The surface covered by the binder lay on a PPOX class F420-dependent oxidoreductase from Kineococcus. It combined a helix bearing a strip of hydrophobic side chains, an exposed phenylalanine on a nearby loop, and a rim rich in arginine and lysine.

Target sequence: MSAPSGARPPAAFTALGAERFVSLTTFRRDGGAVATPVWIARLGEDLVVTTPAGSGKLKRLRHDTRVLLSPCGRFGEVTPGAPVVEAVAEVLGHDRDHPEEAAAVRSKYGLEHRIVVPVEALVRRRRRESTERIVLRLRPRPLSG

Starting minibinder, 63 residues: GMSEKERFELIFYSIAAIILVAHPELFKTPEGRKLKVMVYRFHDIEFDEDEPDADLPREAFGN

Structure prediction before any mutation:
Amino acid sequence: MSAPSGARPPAAFTALGAERFVSLTTFRRDGGAVATPVWIARLGEDLVVTTPAGSGKLKRLRHDTRVLLSPCGRFGEVTPGAPVVEAVAEVLGHDRDHPEEAAAVRSKYGLEHRIVVPVEALVRRRRRESTERIVLRLRPRPLSG
Amino acid sequence: GMSEKERFELIFYSIAAIILVAHPELFKTPEGRKLKVMVYRFHDIEFDEDEPDADLPREAFGN
């Protein structure tokens, strides 16, 4: 039952890798949900996300690795009735130490990645936040049934 | 490829972010605050919608 990803991921999970934007929900200790749109890419049977090291989602993932995923628009708009996929997020570390995962996102988003990431870093530097980027690996939630 | 709409949004919100960094005072009107919210969302920057200048928690990353 806890077999690794060699099992077939649900089609709804895999399909998220083709979405331009996905709403990633993480949870506070008090159970409050925070949803943010993310870039997402498929890498094998996993999905990968990169996010700045100063992102609140990393703090939340330290105590609750559950996430919810839904297709969304660029600004996080989720159409009523959109699928909600349950997954588990693993924080892998800095993108420089995970080149395949980082490249999957960079390759999918191309020029947009080359412009958005430095501009985001500029904003975060003004806000005195870290500009390092961290890789998240997402896998379907393994239980239930 | 990006669609034409996606290219427009990329250019617009990148310029808006640069202006926000250089001239944050321009974003203090009600219309400017709405644009600031959209800039933050475009760039995956979390913030308290009721207090956009209070922004994301500043806790150390190990917290």

No experiment was done: the structures and every effect on binding were computed.

At the start, helices 1 and 3 of the binder lay against the target's hydrophobic strip and Phe75, while the acidic loop after helix 3 met the basic rim. Each variant was made from the best design so far, the baseline, and compared with it.

## Variant 1: Y40N, E59W

Swapping Y40N and E59W together made the design less likely to bind, by the model. In binder helix 3, Tyr40 had rested against target Arg127 and hydrogen-bonded to it, while Glu59 in helix 4 had formed a salt bridge with the target's Lys59. Neither replacement found a steady partner, and the binder shifted. Either loss could have contributed.

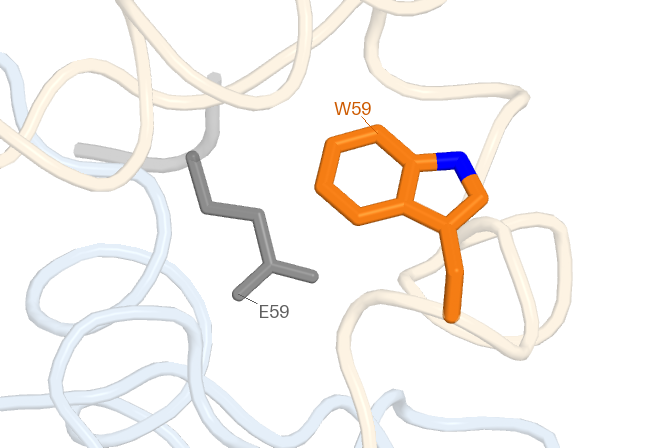
E59W with the old binder laid onto the new pose, old side chain gray and new orange; target residues, blue in other close-ups, are too distant to appear. Throughout, dashed lines are the polar contacts of just the one model drawn; the text follows the consensus of the predictions, so the two can differ.

## Variant 2: E9T, A22W, E46I, E59K

With E9T, A22W, E46I and E59K, the model judged binding less likely. The binder lost the salt bridges from Glu9 to target Arg74, from Glu46 to target Lys57 and Arg60, and from Glu59 to target Lys59. Its pose moved, and its new Trp22 lay against target Leu122 and Arg126. That added packing apparently could not offset the other changes.

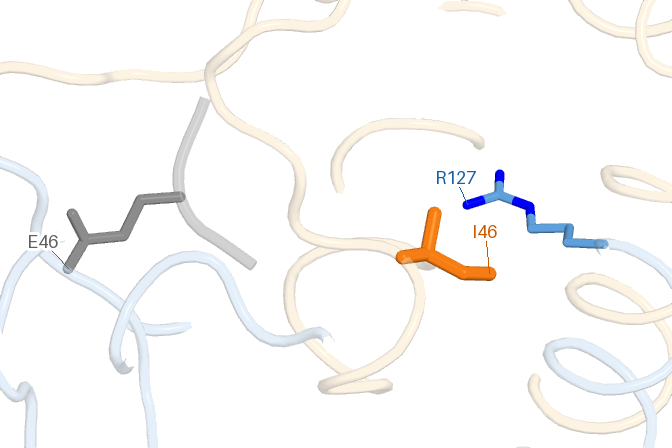
E46I and target Arg127, with the old binder laid onto the new pose.

## Variant 3: M38I, H43D, L56M, N63E

The combination of M38I, H43D, L56M and N63E was far less likely to bind, by the model. It could not be placed reliably on the target, so only the old contacts offered clues. Binder Met38 had touched target Phe75, and His43 had lain against target Val119 and Glu120, whereas Leu56 and Asn63 had made little or no contact. An aspartate beside Glu120 might have been repelled, though that swap was not tested alone.

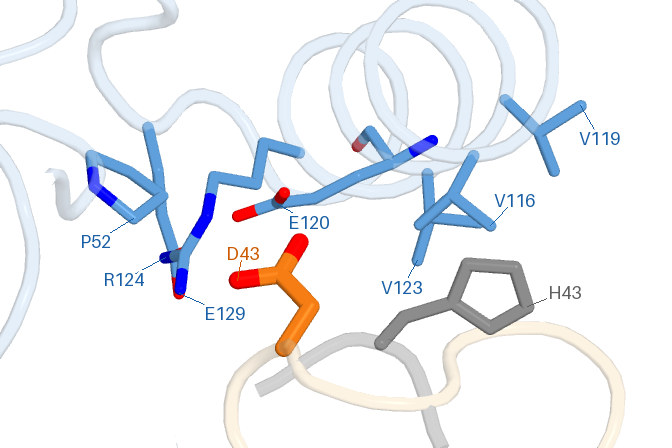
H43D laid onto the earlier pose, among target residues including Val116, Val119 and Glu120.

## Variant 4: R41Y, H43K

R41Y and H43K, both in helix 3, made predicted binding far less likely. Again no dependable pose emerged. Binder Arg41 had only grazed target Phe75, while His43 had sat on the target helix. Lysine might have complemented target Glu120, but charge is costly to bury beside a valine such as Val119. The loss of Arg41 could also have mattered.

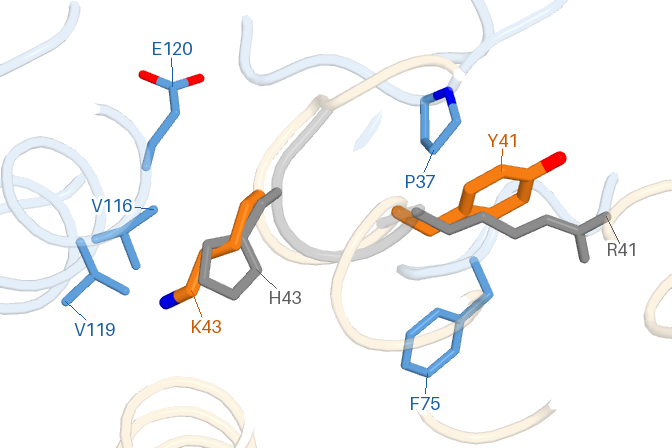
H43K and R41Y with target Pro37, Phe75, Val116, Val119 and Glu120.

## Variant 5: R58I

R58I left the design about as likely to bind as before, by the model, and was not kept. Arg58 in binder helix 4 had merely brushed target Arg127, Arg128 and Glu129. In a shifted pose, the isoleucine brushed target Phe75 instead. Neither side chain seemed to contribute much.

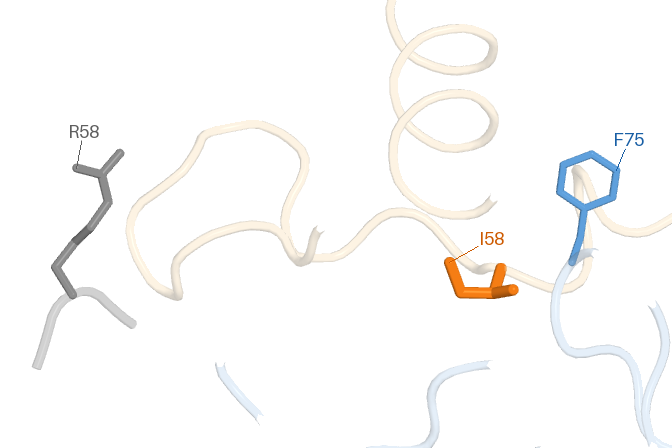
R58I and target Phe75, with the old binder laid onto the new pose.

## Variant 6: F42E

The single swap F42E made binding far less likely in the model. Phe42 in binder helix 3 had packed against target Arg74, Phe75 and Val116, spanning the loop and the helix. Glutamate exchanged that packing for a salt bridge with Arg74. The site evidently suited an aromatic ring better, perhaps because a carboxylate covers less nonpolar surface and must shed water to enter an interface.

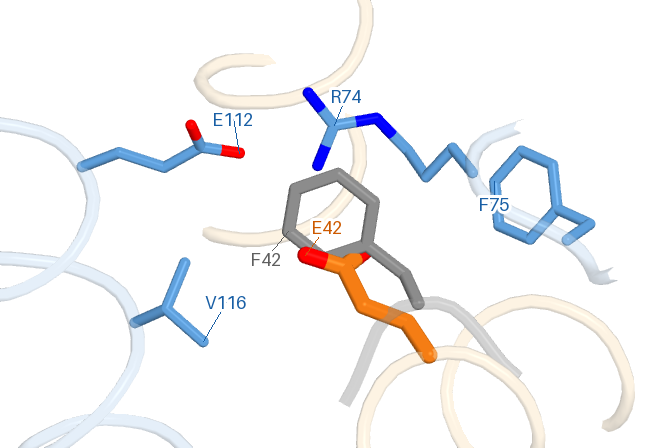
F42E with target Arg74, Phe75, Glu112 and Val116.

## Variant 7: I18R

By the model, I18R was less likely to bind than the baseline. Ile18 in binder helix 1 had lightly touched target Leu122, and arginine made only faint contact with Val119 and Leu122. The contacts explained little, although a charged side chain is generally a poor match for such hydrophobic neighbors.

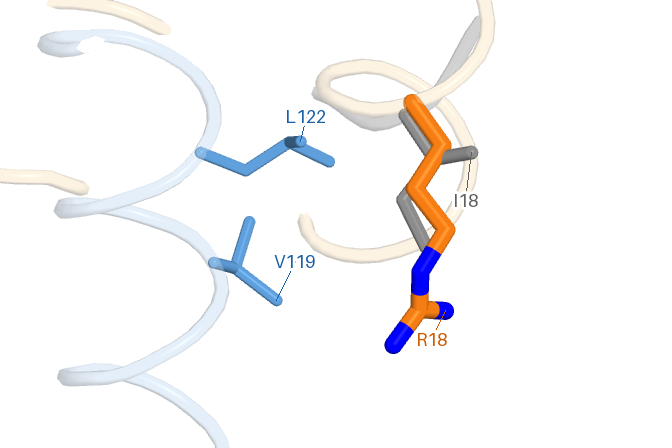
I18R with target Val119 and Leu122.

## Variant 8: I18F, E59Y

Pairing I18F with E59Y lowered the modelled likelihood of binding. Binder Phe18 packed against target Val119 and Leu122, more contact than isoleucine had made, but Tyr59 lost the salt bridge to target Lys59 and found nothing in its place. Either that loss outweighed the packing, or the larger ring was itself unfavorable.

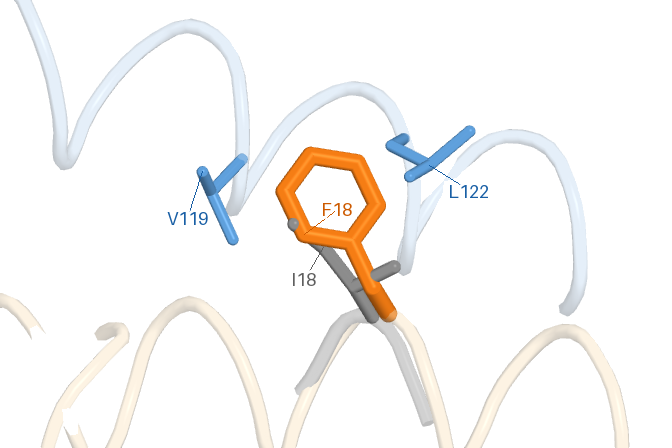
I18F with target Val119 and Leu122.

## Variant 9: R41F, E46N

The variant carrying R41F and E46N was far less likely to bind, by the model. In a shifted pose, binder Phe41 settled against target Thr36, Pro37 and Phe75. Asn46 touched target Ser55, giving up the glutamate's contacts with Thr36, Lys57 and Arg60. Removing negative charge near that basic patch may have hurt, and once more a new aromatic contact did not ensure a gain.

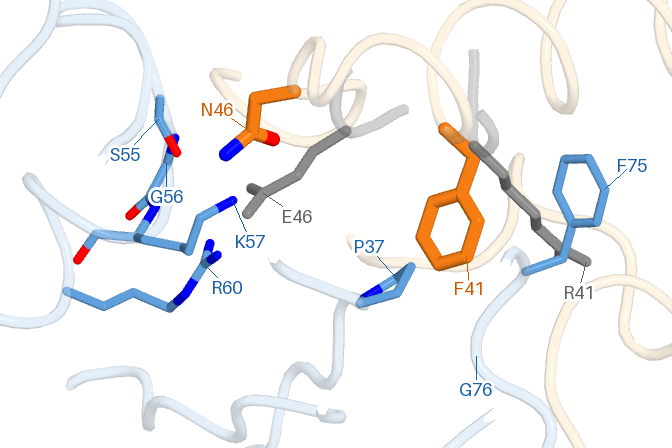
E46N and R41F among target residues including Pro37, Ser55, Lys57, Arg60 and Phe75.

## Variant 10: Y13H, P24Q, R41N, E46L

Y13H, P24Q, R41N and E46L together left the design far less likely to bind in the model. Its placement was too uncertain to yield contacts. Binder Tyr13 had covered target Phe75 and Glu46 had paired with the basic patch, while Pro24 and Arg41 had been marginal. A smaller ring at 13 and a hydrophobic residue at 46 were both plausible causes.

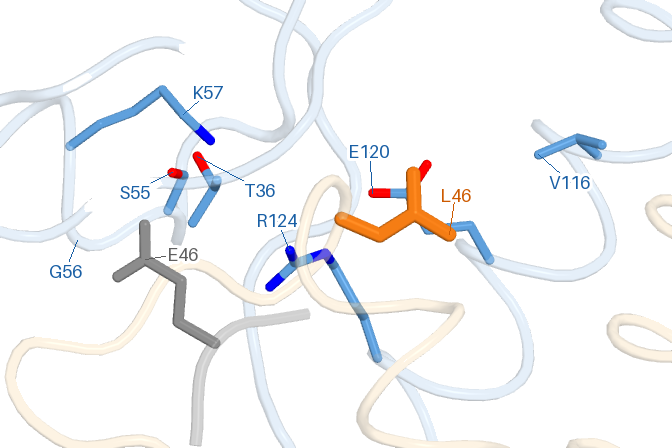
E46L laid onto the earlier pose, near target residues including Thr36, Gly56 and Lys57.

## Variant 11: Y40H

On its own, Y40H made predicted binding less likely. The tyrosine's packing and hydrogen bond with target Arg127 disappeared, and histidine only skimmed target Thr36. As the binder moved, helix 1 gained contacts along the hydrophobic strip, but the N-terminal end lost packing on target Glu112 and Arg20. This suggested that Tyr40 helped hold the pose.

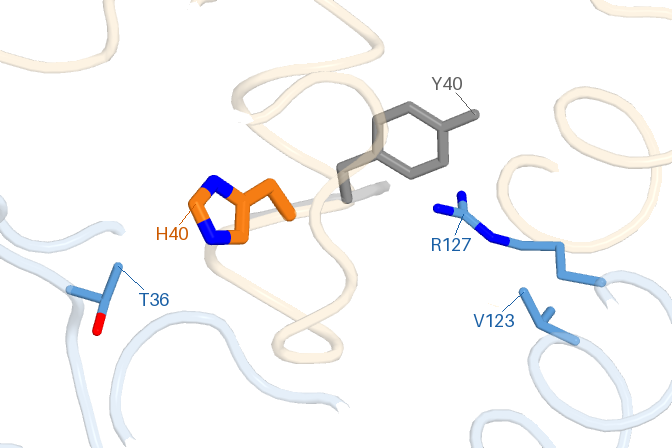
Y40H with target Thr36, Val123 and Arg127.

## Variant 12: I18Y

The model rated I18Y less likely to bind. Binder Tyr18 made no lasting contact, where isoleucine had grazed target Leu122, a difference too small to explain the result. Since arginine, phenylalanine and tyrosine had all appeared in poorer variants, this position may have preferred a compact side chain.

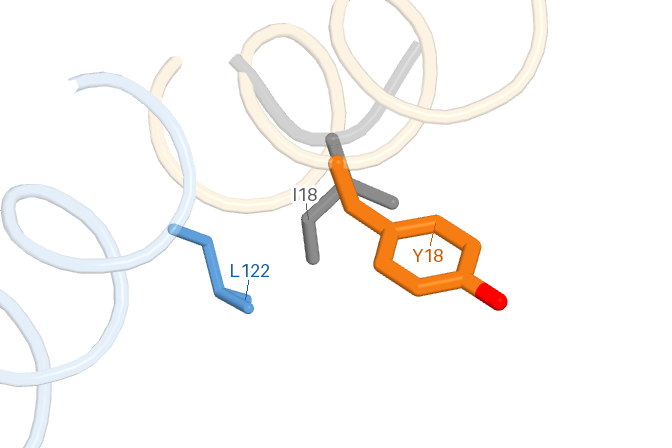
I18Y with target Leu122.

## Variant 13: L56W

After L56W, the modelled likelihood of binding was essentially unchanged, and the baseline stood. Leu56 in binder helix 4 had scarcely reached target Arg127 and Glu129, and tryptophan had no stable partner. The added bulk appeared to lie outside the interface.

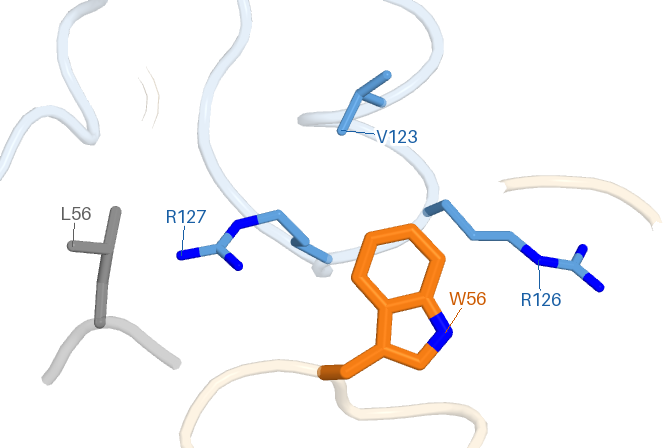
L56W with target Val123, Arg126 and Arg127, the old binder laid onto the new pose.

## Variant 14: F42E, D44E

Combining F42E with D44E gave a design far less likely to bind, by the model. No trustworthy pose was found. Besides removing the Phe42 ring, the swaps lengthened binder Asp44, which had hydrogen-bonded to target Thr51, paired with Lys57 and made a backbone hydrogen bond with Arg124. F42E alone had already caused a large drop, so the cost of D44E remained uncertain.

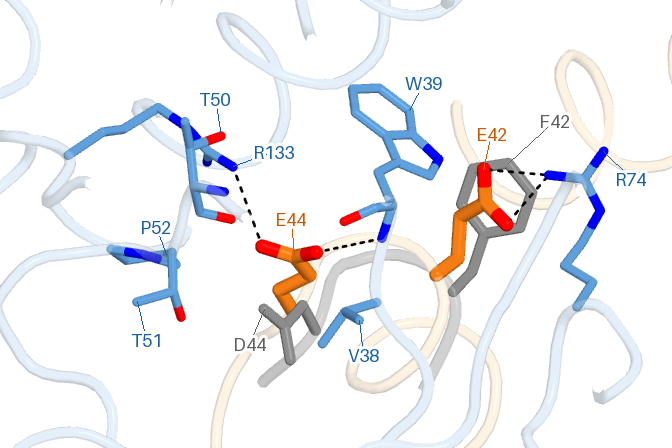
D44E and F42E among target residues including Thr51, Pro52 and Arg74.

## Variant 15: F42Y, E46D

F42Y and E46D made the design more likely to bind, by the model, and both entered the new baseline. Binder Tyr42 kept the ring against target Arg74 and Phe75, though not Val116. The shorter Asp46 gave up the salt bridges to target Lys57 and Arg60, instead hydrogen-bonding to the backbone of Gly56 and making a backbone hydrogen bond with Arg127.

Those salt bridges were therefore dispensable, at least alongside Tyr42. Both swaps preserved the chemical class while adjusting the shape, and neither could be credited separately.

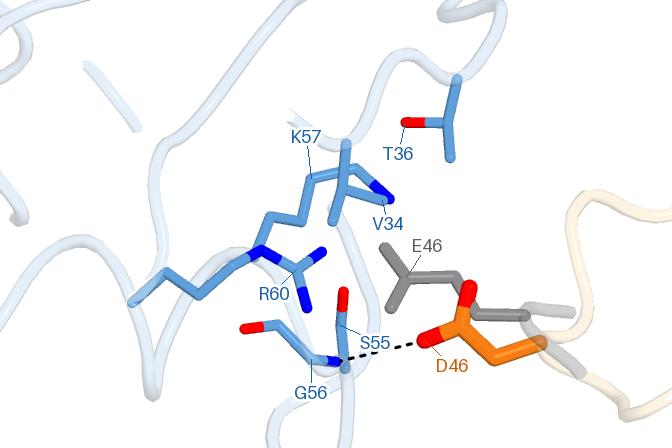
E46D among target residues including Thr36, Gly56, Lys57 and Arg60.

## Variant 16: M2Q, S14A, Y40F, A60S

Against the new baseline, M2Q, S14A, Y40F and A60S made modelled binding far less likely. Binder Gln2 lost the methionine's contact with target Glu112. Tyr40 had packed against target Val123 and Arg127 and hydrogen-bonded to the latter, whereas phenylalanine, lacking the hydroxyl, hardly met Arg127. Contacts at binder positions 14 and 60 stayed faint or absent. The missing hydroxyl was a reasonable suspect, given Y40H, but was not isolated.

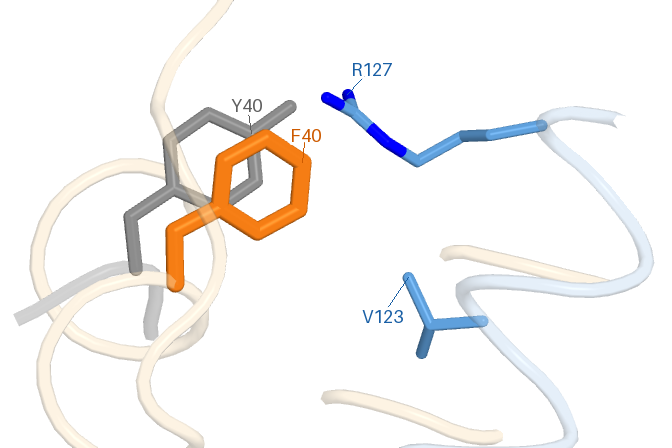
Y40F with target Val123 and Arg127.

## Variant 17: E4K, S14P, H43F, A60Y

With E4K, S14P, H43F and A60Y, the model judged binding more likely, and all four swaps were carried forward. In a shifted pose, binder Pro14 packed against target Ile115 and Val119, which serine had only grazed. Phe43 kept the histidine's contacts with target Val119 and Glu120 and added Val116. Binder Lys4 and Tyr60 had no steady partners.

Fuller coverage of the hydrophobic strip was the simplest inference, although no swap was tested alone. Proline often disturbs helices, so it may also have altered the shape of helix 1.

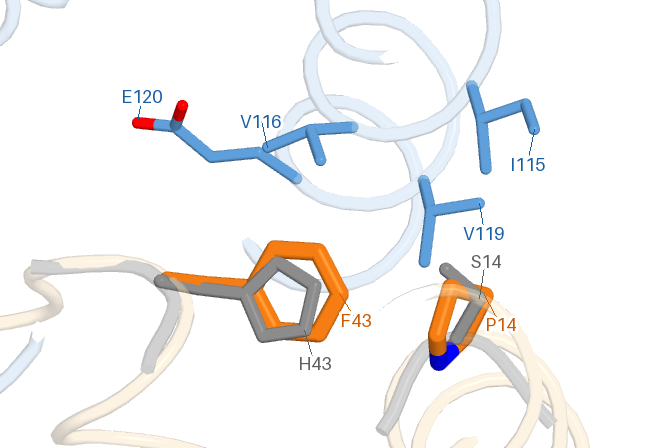
H43F and S14P with target Ile115, Val116, Val119 and Glu120.

## Variant 18: P52E

P52E made little difference to the predicted likelihood of binding and was not retained. Neither residue at this binder loop position engaged the target. Elsewhere, binder Asp48 gained a salt bridge to target Arg127 but approached the like-charged Glu129, and binder Glu9 lost its bridge to target Arg74. Such gains and losses may have cancelled.

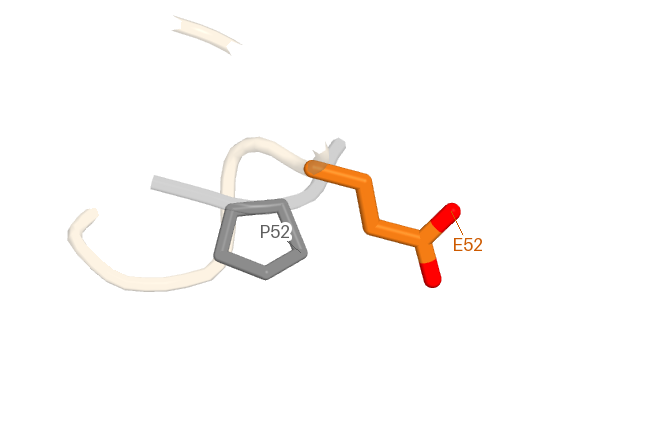
P52E, with no target residue near enough to draw.

## Variant 19: P57Y

By the model, P57Y was more likely to bind, and it became the baseline. Neither proline nor tyrosine at this position in binder helix 4 held a contact with the target, so direct contacts did not explain the gain. Elsewhere, binder Glu6 gained packing on target Phe21, Arg41 reached target Pro37, and Glu51 paired with target Arg127. Binder Glu9 and Val21 lost their contacts with target Arg74 and Leu122, respectively. The swap may have acted through the binder's own conformation.

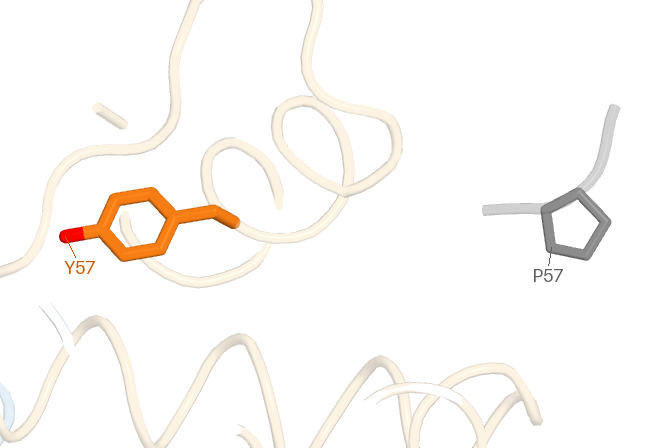
P57Y with the old binder laid onto the new pose and no target residue near enough to draw.

## The resulting design

Variant 19 was the best overall, carrying E4K, S14P, F42Y, H43F, E46D, P57Y and A60Y. By the model it was far more likely to bind than the start, and its interface was predicted with confidence.

Final sequence: GMSKKERFELIFYPIAAIILVAHPELFKTPEGRKLKVMVYRYFDIDFDEDEPDADLYREYFGN

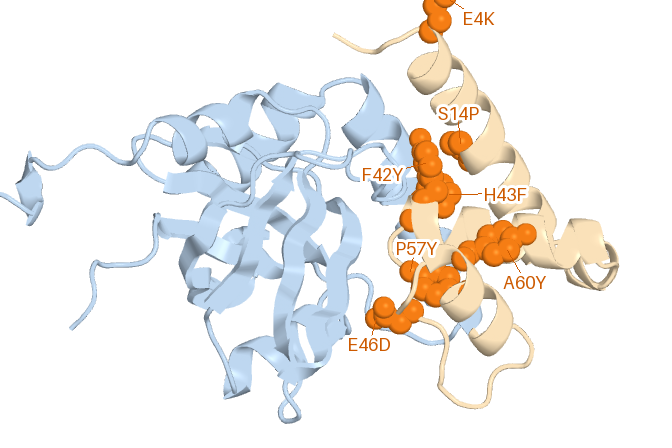
The whole final complex, target pale blue and binder pale orange, with side chains that differ from the start as orange spheres.

## What the predictions favored

The predictions favored aromatic side chains on binder helix 3: tyrosine at 40 against target Arg127, a ring at 42 against target Arg74 and Phe75, and phenylalanine at 43 against target Val116 and Val119. Single swaps supported the roles of 40 and 42, while the evidence at 43 came from combinations. Around them, the binder's nonpolar Leu10, Pro14, Val21 and Ile45 covered the target helix, and Tyr13, Met38 and Arg41 gathered around target Phe75.

In the following binder loop, the favored designs had short acidic side chains, with Asp44 meeting target Thr51 and Lys57 and Asp46 meeting the backbone of target Gly56. Tyrosine at binder position 57 also helped, apparently indirectly.

The predictions argued against replacing Tyr40, putting glutamate at 42 or enlarging Ile18. Variants that put aspartate or lysine at 43, replaced Arg41, or removed the acid at 46 or 59 also fared worse, though always with other swaps present. Overall, the model favored uncharged packing on the hydrophobic strip and acidic groups toward the basic rim, with the aromatic contacts of helix 3 kept intact.